Engineer: How can a small helical binder grip a surface where prolines and aromatic rings lie among charged side chains? The target is an HTH arsR-type domain-containing protein from Methanomassiliicoccales.

Target sequence: MSTRFDGAFFNEELDRARLTTQIEKVRKALADGRWHTVAAIAELIDAPEPSVSAQIRNLRKQENGGYIIETRRDGDTGLFVYRLVRGERE

Starting binder, our first reference: MSKKKLKKVLSDMEIFLAFFKDEVQEEDSDEGIEKLIEDTEDEFLNYLQRYPPKDAKIIFKEFKKQMKEIVKEVKKEKKKKKKKKKR

Predicted structure:
């Protein structure tokens, strides 16, 4: 059997485009200004939790808008919760 | 922990590490890499809170080991690319 590239035949452009869309989905999930866990966002947008965690970090970067995303520990669950601080963004 | 839960944790850990590697590749400073390591560790520890502490400790140790290997790998690649640019 010859070497198959099904797993290694990785289309970087499609994966990059999917991840770019994912960051926008995370931003929209946070747009209501309420507190969310990573798990809740991940379920809402049908994405892995590690990906959501990474996109929150990316949203905080200046190149991606410099969003102010507050983090606190939820008193009931002990898990971190995140909220987008509502404000004008350009 | 059950075999099903372990398989999921290892799969999620691989995704954490894939994003970490990409972010390390984009980071130009040692200070930035250290910050990224700290942030990634904190987020993975938060993820692991849903699992028994004994299991989480073992998994976190492996996670830190793999992050160190990734940093070494990426720094080696950046040094190699830097030499090519000079020539």
């Amino acid at each position: 059997m010859s070497t198959r590239f099904d797993g290694a035949f990785f289309n970087e452009e499609l994966d990059r485009a999917r991840l770019t869309t994912q960051i926008e989905k995370v931003r929209k999930a946070l747009a209501d200004g309420r507190w969310h866990t990573v798990a809740a966002i991940a379920e809402l947008i049908d994405a892995p939790e590690p990906s959501v965690s990474a996109q929150i970090r990316n949203l905080r970067k200046q190149e991606n808008g410099g969003y102010i995303i507050e983090t606190r520990r939820d008193g009931d669950t002990g898990l971190f919760v995140y909220r987008l601080v509502r404000g004008e963004r350009e | 922990m059950s075999k099903k839960k372990l398989k999921k944790v290892l799969s999620d850990m691989e995704i954490f590490l894939a994003f970490f590697k990409d972010e390390v590749q984009e980071e130009d400073s040692d200070e930035g890499i250290e910050k990224l390591i700290e942030d990634t560790e904190d987020e993975f520890l938060n993820y692991l809170q849903r699992y028994p502490p004994k299991d989480a400790k073992i998994i976190f140790k492996e996670f830190k080991k793999q992050m160190k290997e990734i940093v070494k790998e990426v720094k080696k690649e950046k040094k190699k690319k830097k030499k090519k640019k000079k020539r």

Analyst: It has to cover nonpolar surface while compensating any charges it takes away from water. No binder here has been made or assayed; all structures and outcomes are computed.

Engineer: What happens with the binder replacements I15Q and N46W?

Analyst: Predicted affinity falls. In the reference, Ile15 rests against target Pro48 and Pro50, while Asn46 touches target Phe80 and hydrogen-bonds to its backbone. The variant has no reliable placement, and either replacement could be responsible.

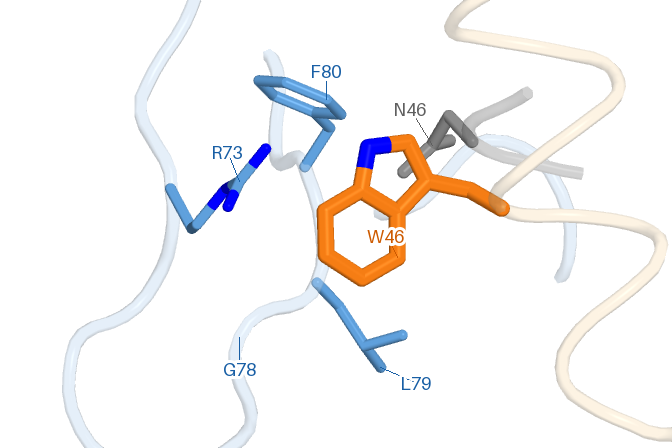
N46W near target Arg73, Leu79 and Phe80, with the old side chain gray, the new one orange and target residues blue. Only one of the repeated predictions is pictured each time, with dashes for its possible hydrogen bonds; the discussion ignores those that don't recur across predictions.

Engineer: And I15V, E23D, E43D and N46I together?

Analyst: This variant underperforms in silico, with no dependable pose. Binder Glu23 and Glu43 originally form salt bridges with target Arg57. Shortening both acids might strain that pairing, but the proline and backbone contacts are altered too.

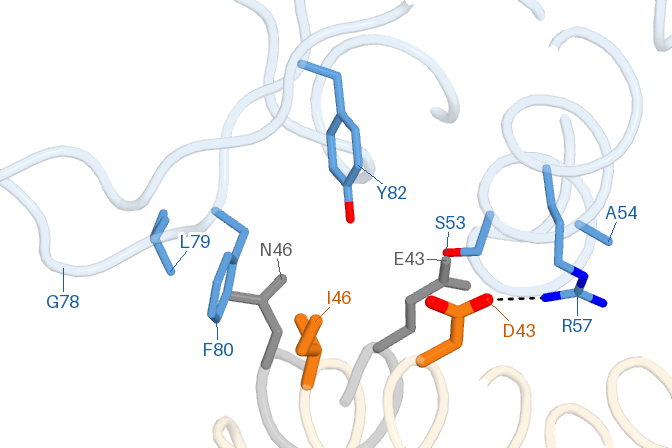
E43D and N46I with target Ser53, Arg57, Phe80 and Tyr82.

Engineer: What about R50F alone?

Analyst: It is predicted to impair binding, and its position on the target is uncertain. Binder Arg50 forms a salt bridge with target Glu49, which phenylalanine cannot do, so a positive charge probably matters here.

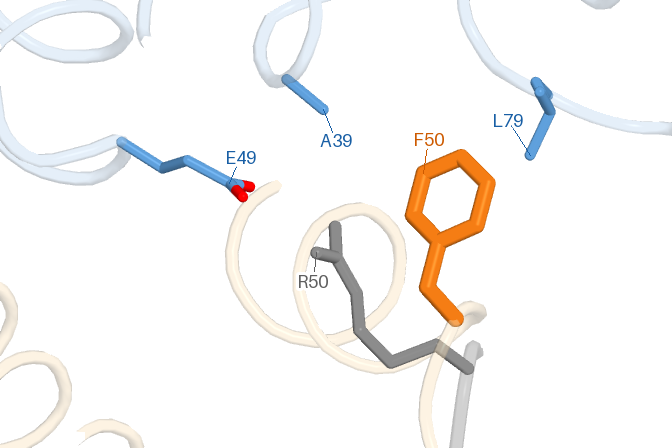
R50F beside target Ala39, Glu49 and Leu79.

Engineer: How do L36V and Y47H fare?

Analyst: Predicted affinity is about the same, so the reference stays. Binder His47 keeps the tyrosine's contact with target Glu49 and adds a hydrogen bond, without evident gain. Neither residue at binder position 36 engages the target steadily.

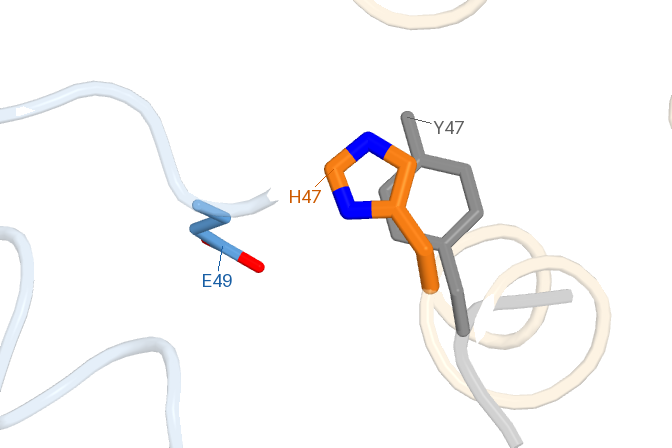
Y47H next to target Glu49.

Engineer: And Y47G?

Analyst: That variant is less likely to bind, by the model, and finds no convincing pose. Glycine removes the ring lying against target Glu49 and also tends to destabilize helices. Either effect would fit histidine being tolerated.

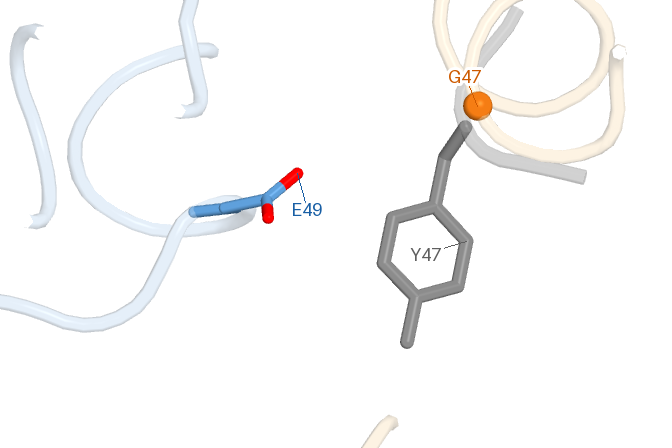
Y47G overlaid on the reference pose, with target Glu49.

Engineer: What do D12M and E23Y do?

Analyst: Predicted affinity is lower, and the new contacts are unresolved. Binder Asp12 originally touches target Pro50, and Glu23 pairs with target Arg57. Losing that salt bridge is plausible as a cause, though not isolated.

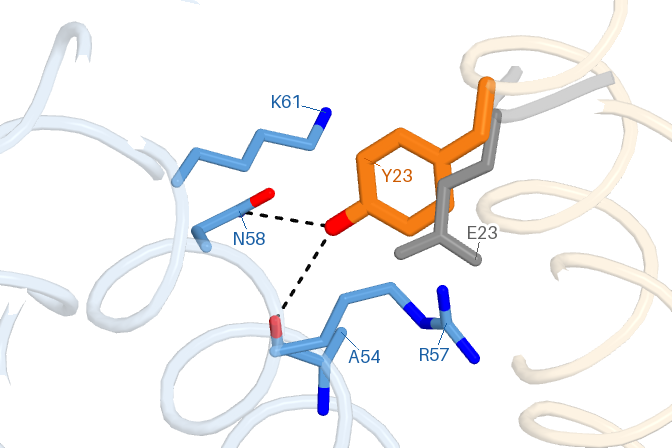
E23Y among target Ala54, Arg57, Asn58 and Lys61.

Engineer: What about Q49T?

Analyst: It underperforms in silico, without a trustworthy placement. Binder Gln49 hydrogen-bonds to target Arg73 and touches target Leu79. Threonine may be too short to reach them, and its branching suits a helix less well.

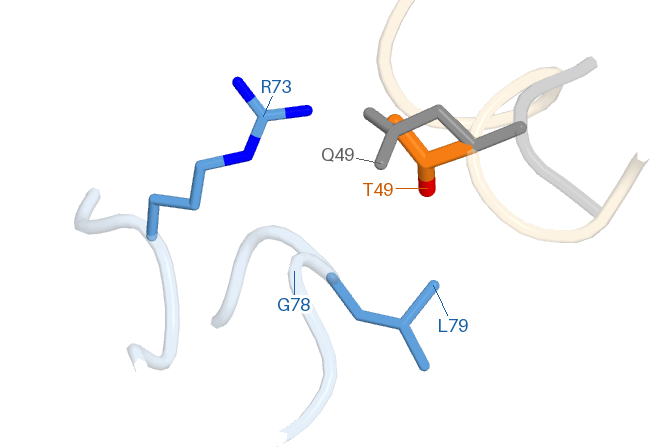
Q49T near target Arg73, Gly78 and Leu79.

Engineer: And D12A with E23S?

Analyst: The pair is predicted to impair binding, leaving the pose uncertain. Small residues here fare poorly, as the large ones do. Both variants remove the same acids, suggesting that charge matters at one or both positions.

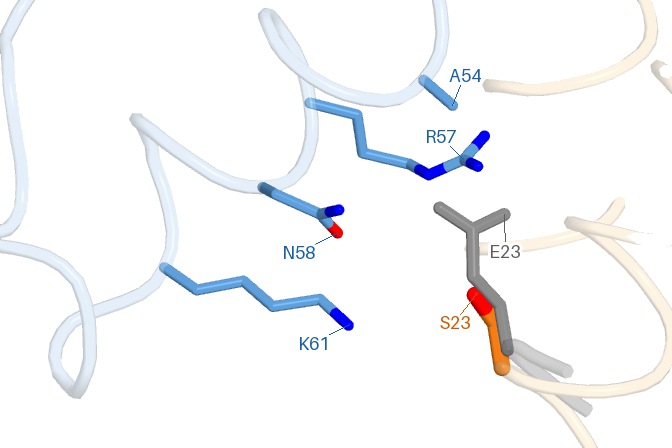
E23S among target Ala54, Arg57, Asn58 and Lys61.

Engineer: What comes of F19E, K35E, E43D and R50K?

Analyst: Predicted affinity rises, and this becomes the reference. Binder Phe19 touches target Leu19, Ser51 and Ala54, whereas Glu19 keeps only Ala54. Binder Asp43 retains the salt bridge to target Arg57 and meets Ser53, while binder Lys50 still pairs with target Glu49. Binder position 35 has no steady contact, and Asn46 loses its backbone hydrogen bond. These contacts do not explain the gain, and no single replacement can take credit.

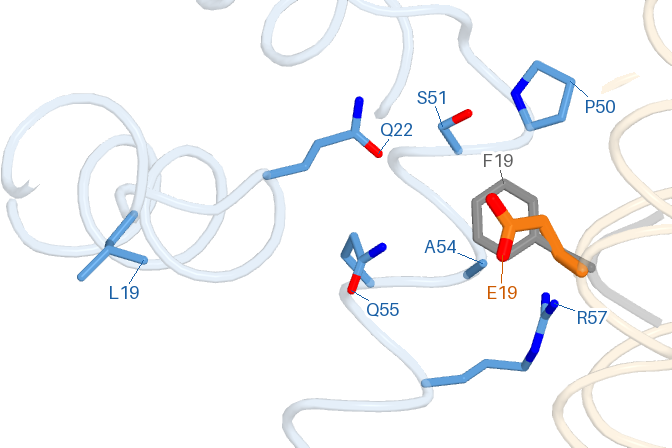
F19E with target Leu19, Ser51, Ala54 and Arg57.

Engineer: From there, what about I15E, D22K, Q49K and Q66E?

Analyst: Predicted affinity falls. Binder Glu15 keeps target Pro50 but loses Pro48. In this reference, binder Gln49 touches target Phe80 and hydrogen-bonds to the Gly78 backbone; Lys49 instead brings positive charge near target Arg73. Both changes could hurt, while binder positions 22 and 66 make no lasting contact.

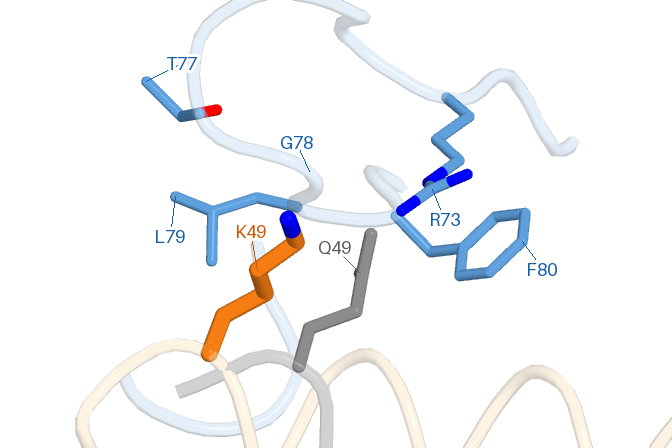
Q49K near target Arg73, Gly78 and Phe80.

Engineer: And D43N?

Analyst: It is far less likely to bind, by the model, and has no reliable pose. Asparagine is nearly aspartate's size but cannot form the salt bridge with target Arg57, which points to the charge as what counts.

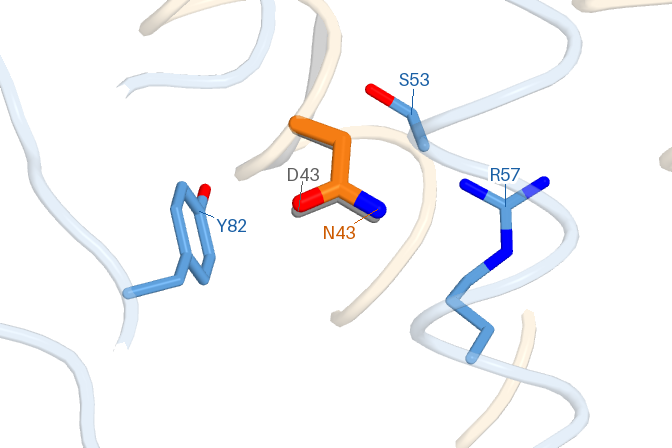
D43N overlaid on the reference pose, with target Ser53, Arg57 and Tyr82.

Engineer: How about E19D, E26D, D39T and N46G?

Analyst: Predicted affinity drops sharply, and placement is uncertain. Glycine removes binder Asn46's contact with target Phe80 and its hydrogen bond to target Tyr82. Binder Asp19 may also fall short of target Ala54. In the reference, binder Asp39 only grazes target Arg57 and Glu26 has no steady partner. The effects cannot be separated.

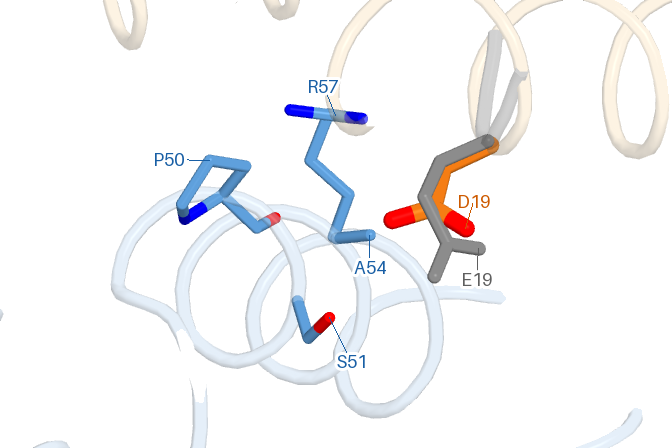
E19D overlaid on the reference pose, with target Pro50, Ser51, Ala54 and Arg57.

Engineer: What does K21R do?

Analyst: Predicted affinity is essentially unchanged, and the reference stays. Both side chains are positive, and neither engages the target steadily.

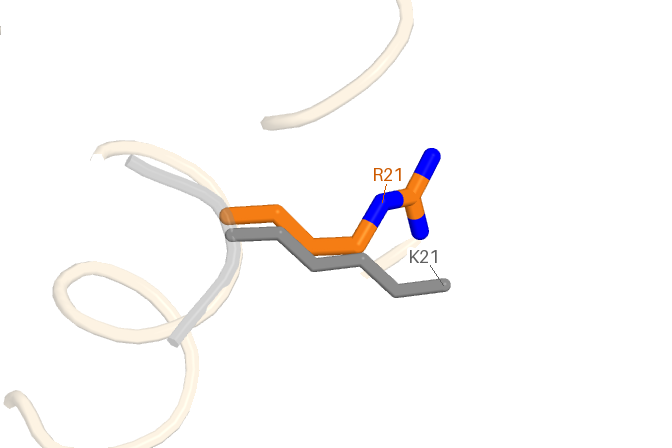
K21R, with no target residue close enough to draw.

Engineer: And Q49L with R87Q?

Analyst: This variant outperforms in silico and becomes the reference. Binder Leu49 gives up the hydrogen bond to target Gly78 but lies against target Arg73 and Phe80, whose hydrocarbon portions suit leucine. That is the likelier cause, since binder position 87 has no steady contact, but it is not isolated. Binder Asp12 also now sits near the like charge of target Glu49.

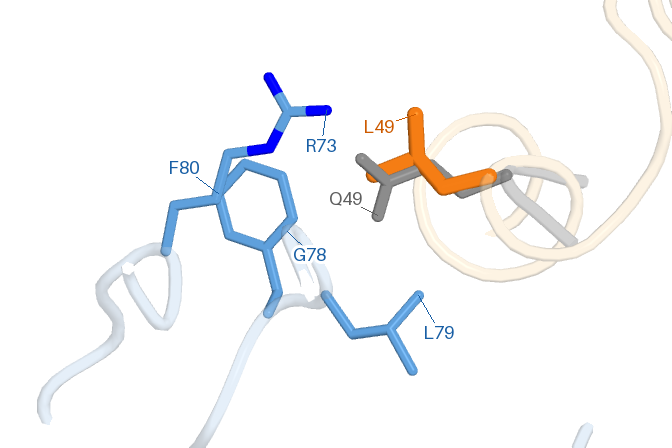
Q49L with target Arg73, Gly78, Leu79 and Phe80.

Engineer: What happens with D12N?

Analyst: Predicted affinity is lower. Binder Asn12 keeps the contact with target Pro50 and removes the like-charge pairing, but binder Phe16 loses contact with target Ser53. A shift in the helix might outweigh the relief, though the cause is unclear.

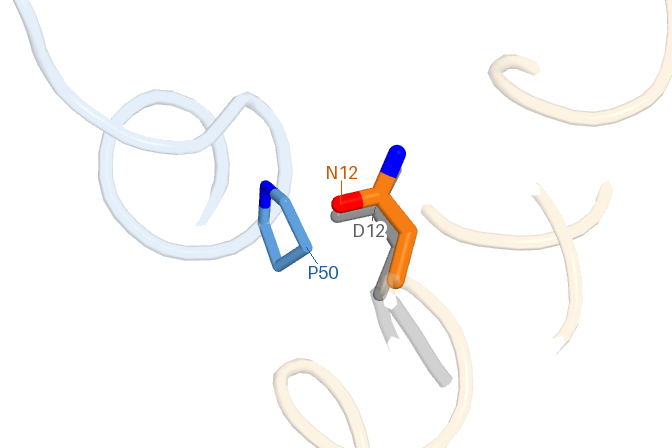
D12N beside target Pro50.

Engineer: And T40V?

Analyst: It is predicted to improve binding and is carried forward as the reference. Binder Thr40 only brushes target Arg57, whereas Val40 settles against it. Exchanging a hydroxyl for a methyl probably suits arginine's hydrocarbon stem, even though binder Asp43 loses contact with target Ser53.

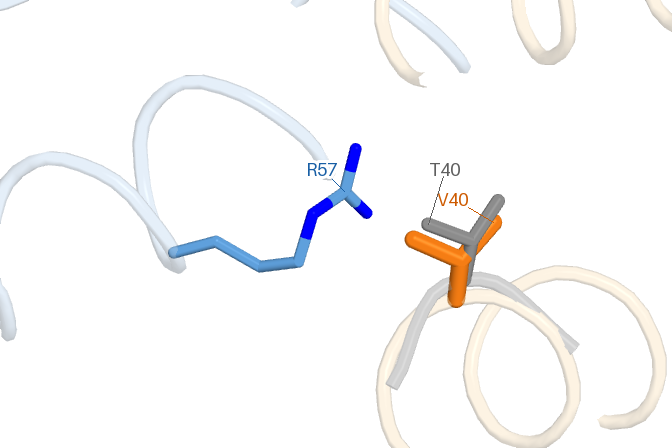
T40V beside target Arg57.

Engineer: What about V40E?

Analyst: Predicted affinity falls steeply, although binder Glu40 forms a salt bridge with target Arg57. Binder Asp43 regains target Ser53 while Phe16 loses it. With binder Glu23 and Asp43 already serving that arginine, another acid may crowd the charges and sacrifice useful nonpolar contact.

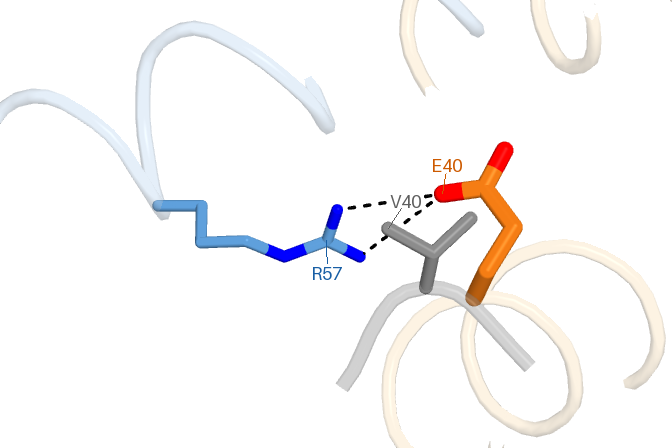
V40E beside target Arg57.

Engineer: And F16V with D39E?

Analyst: The pair underperforms badly in silico. Binder Val16 keeps target Pro50 but misses Ser53, which binder Asp43 now touches. Binder Glu39, like the aspartate, only skims target Arg57. Binder Glu19 loses target Ala54, and Asn46 loses its hydrogen bond to target Tyr82. Removing the ring may unsettle the interface, but D39E could contribute.

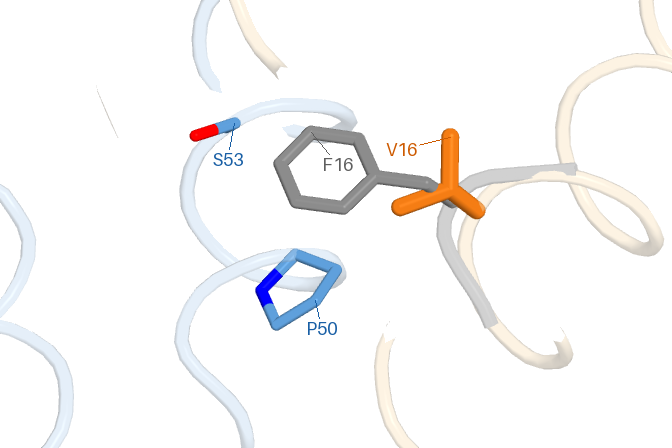
F16V with target Pro50 and Ser53.

Engineer: Which design is best overall?

Analyst: The one carrying F19E, K35E, T40V, E43D, Q49L, R50K and R87Q. Its predicted affinity is far higher than the starting binder's, and its interface is modelled with confidence.

Final sequence: MSKKKLKKVLSDMEIFLAEFKDEVQEEDSDEGIEELIEDVEDDFLNYLLKYPPKDAKIIFKEFKKQMKEIVKEVKKEKKKKKKKKKQ

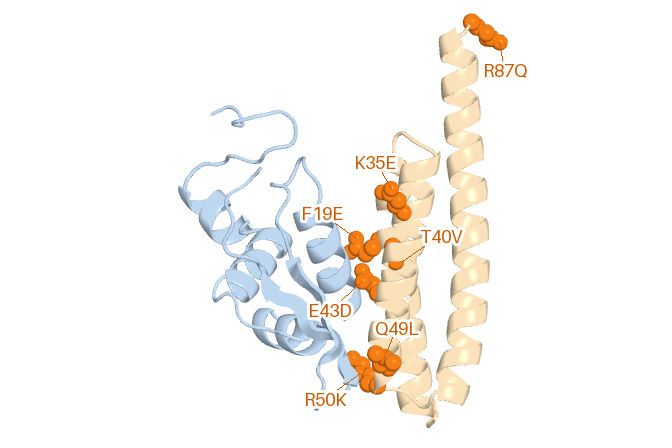
The final complex, with the target pale blue, the binder pale orange and side chains that differ from the start as orange spheres.

Engineer: So what does this target want from a binder?

Analyst: The predictions favor both charge pairing and nonpolar cover around target Arg57: binder Asp43 and Glu23 as acids, the latter also reaching target Lys61, and Val40 alongside. Target Glu49 suits a positive residue at binder position 50 and a ring, tyrosine or histidine, at 47.

On the binder's first helix, they favor Ile15 and Phe16 over the target's Pro48, Pro50 and Ser53 patch, with Asp12 beside it and Glu19 against target Ala54. On the second, binder Asn46 meets target Phe80 and Tyr82, and Leu49 covers target Arg73 and Phe80. Support for binder positions 15, 16, 19, 23 and 46 comes only from combined replacements, as does that for Leu49.

The predictions disfavor neutralizing binder Asp12 or Asp43, an acid at 40, glycine at 47, phenylalanine at 50, and threonine or probably lysine at 49.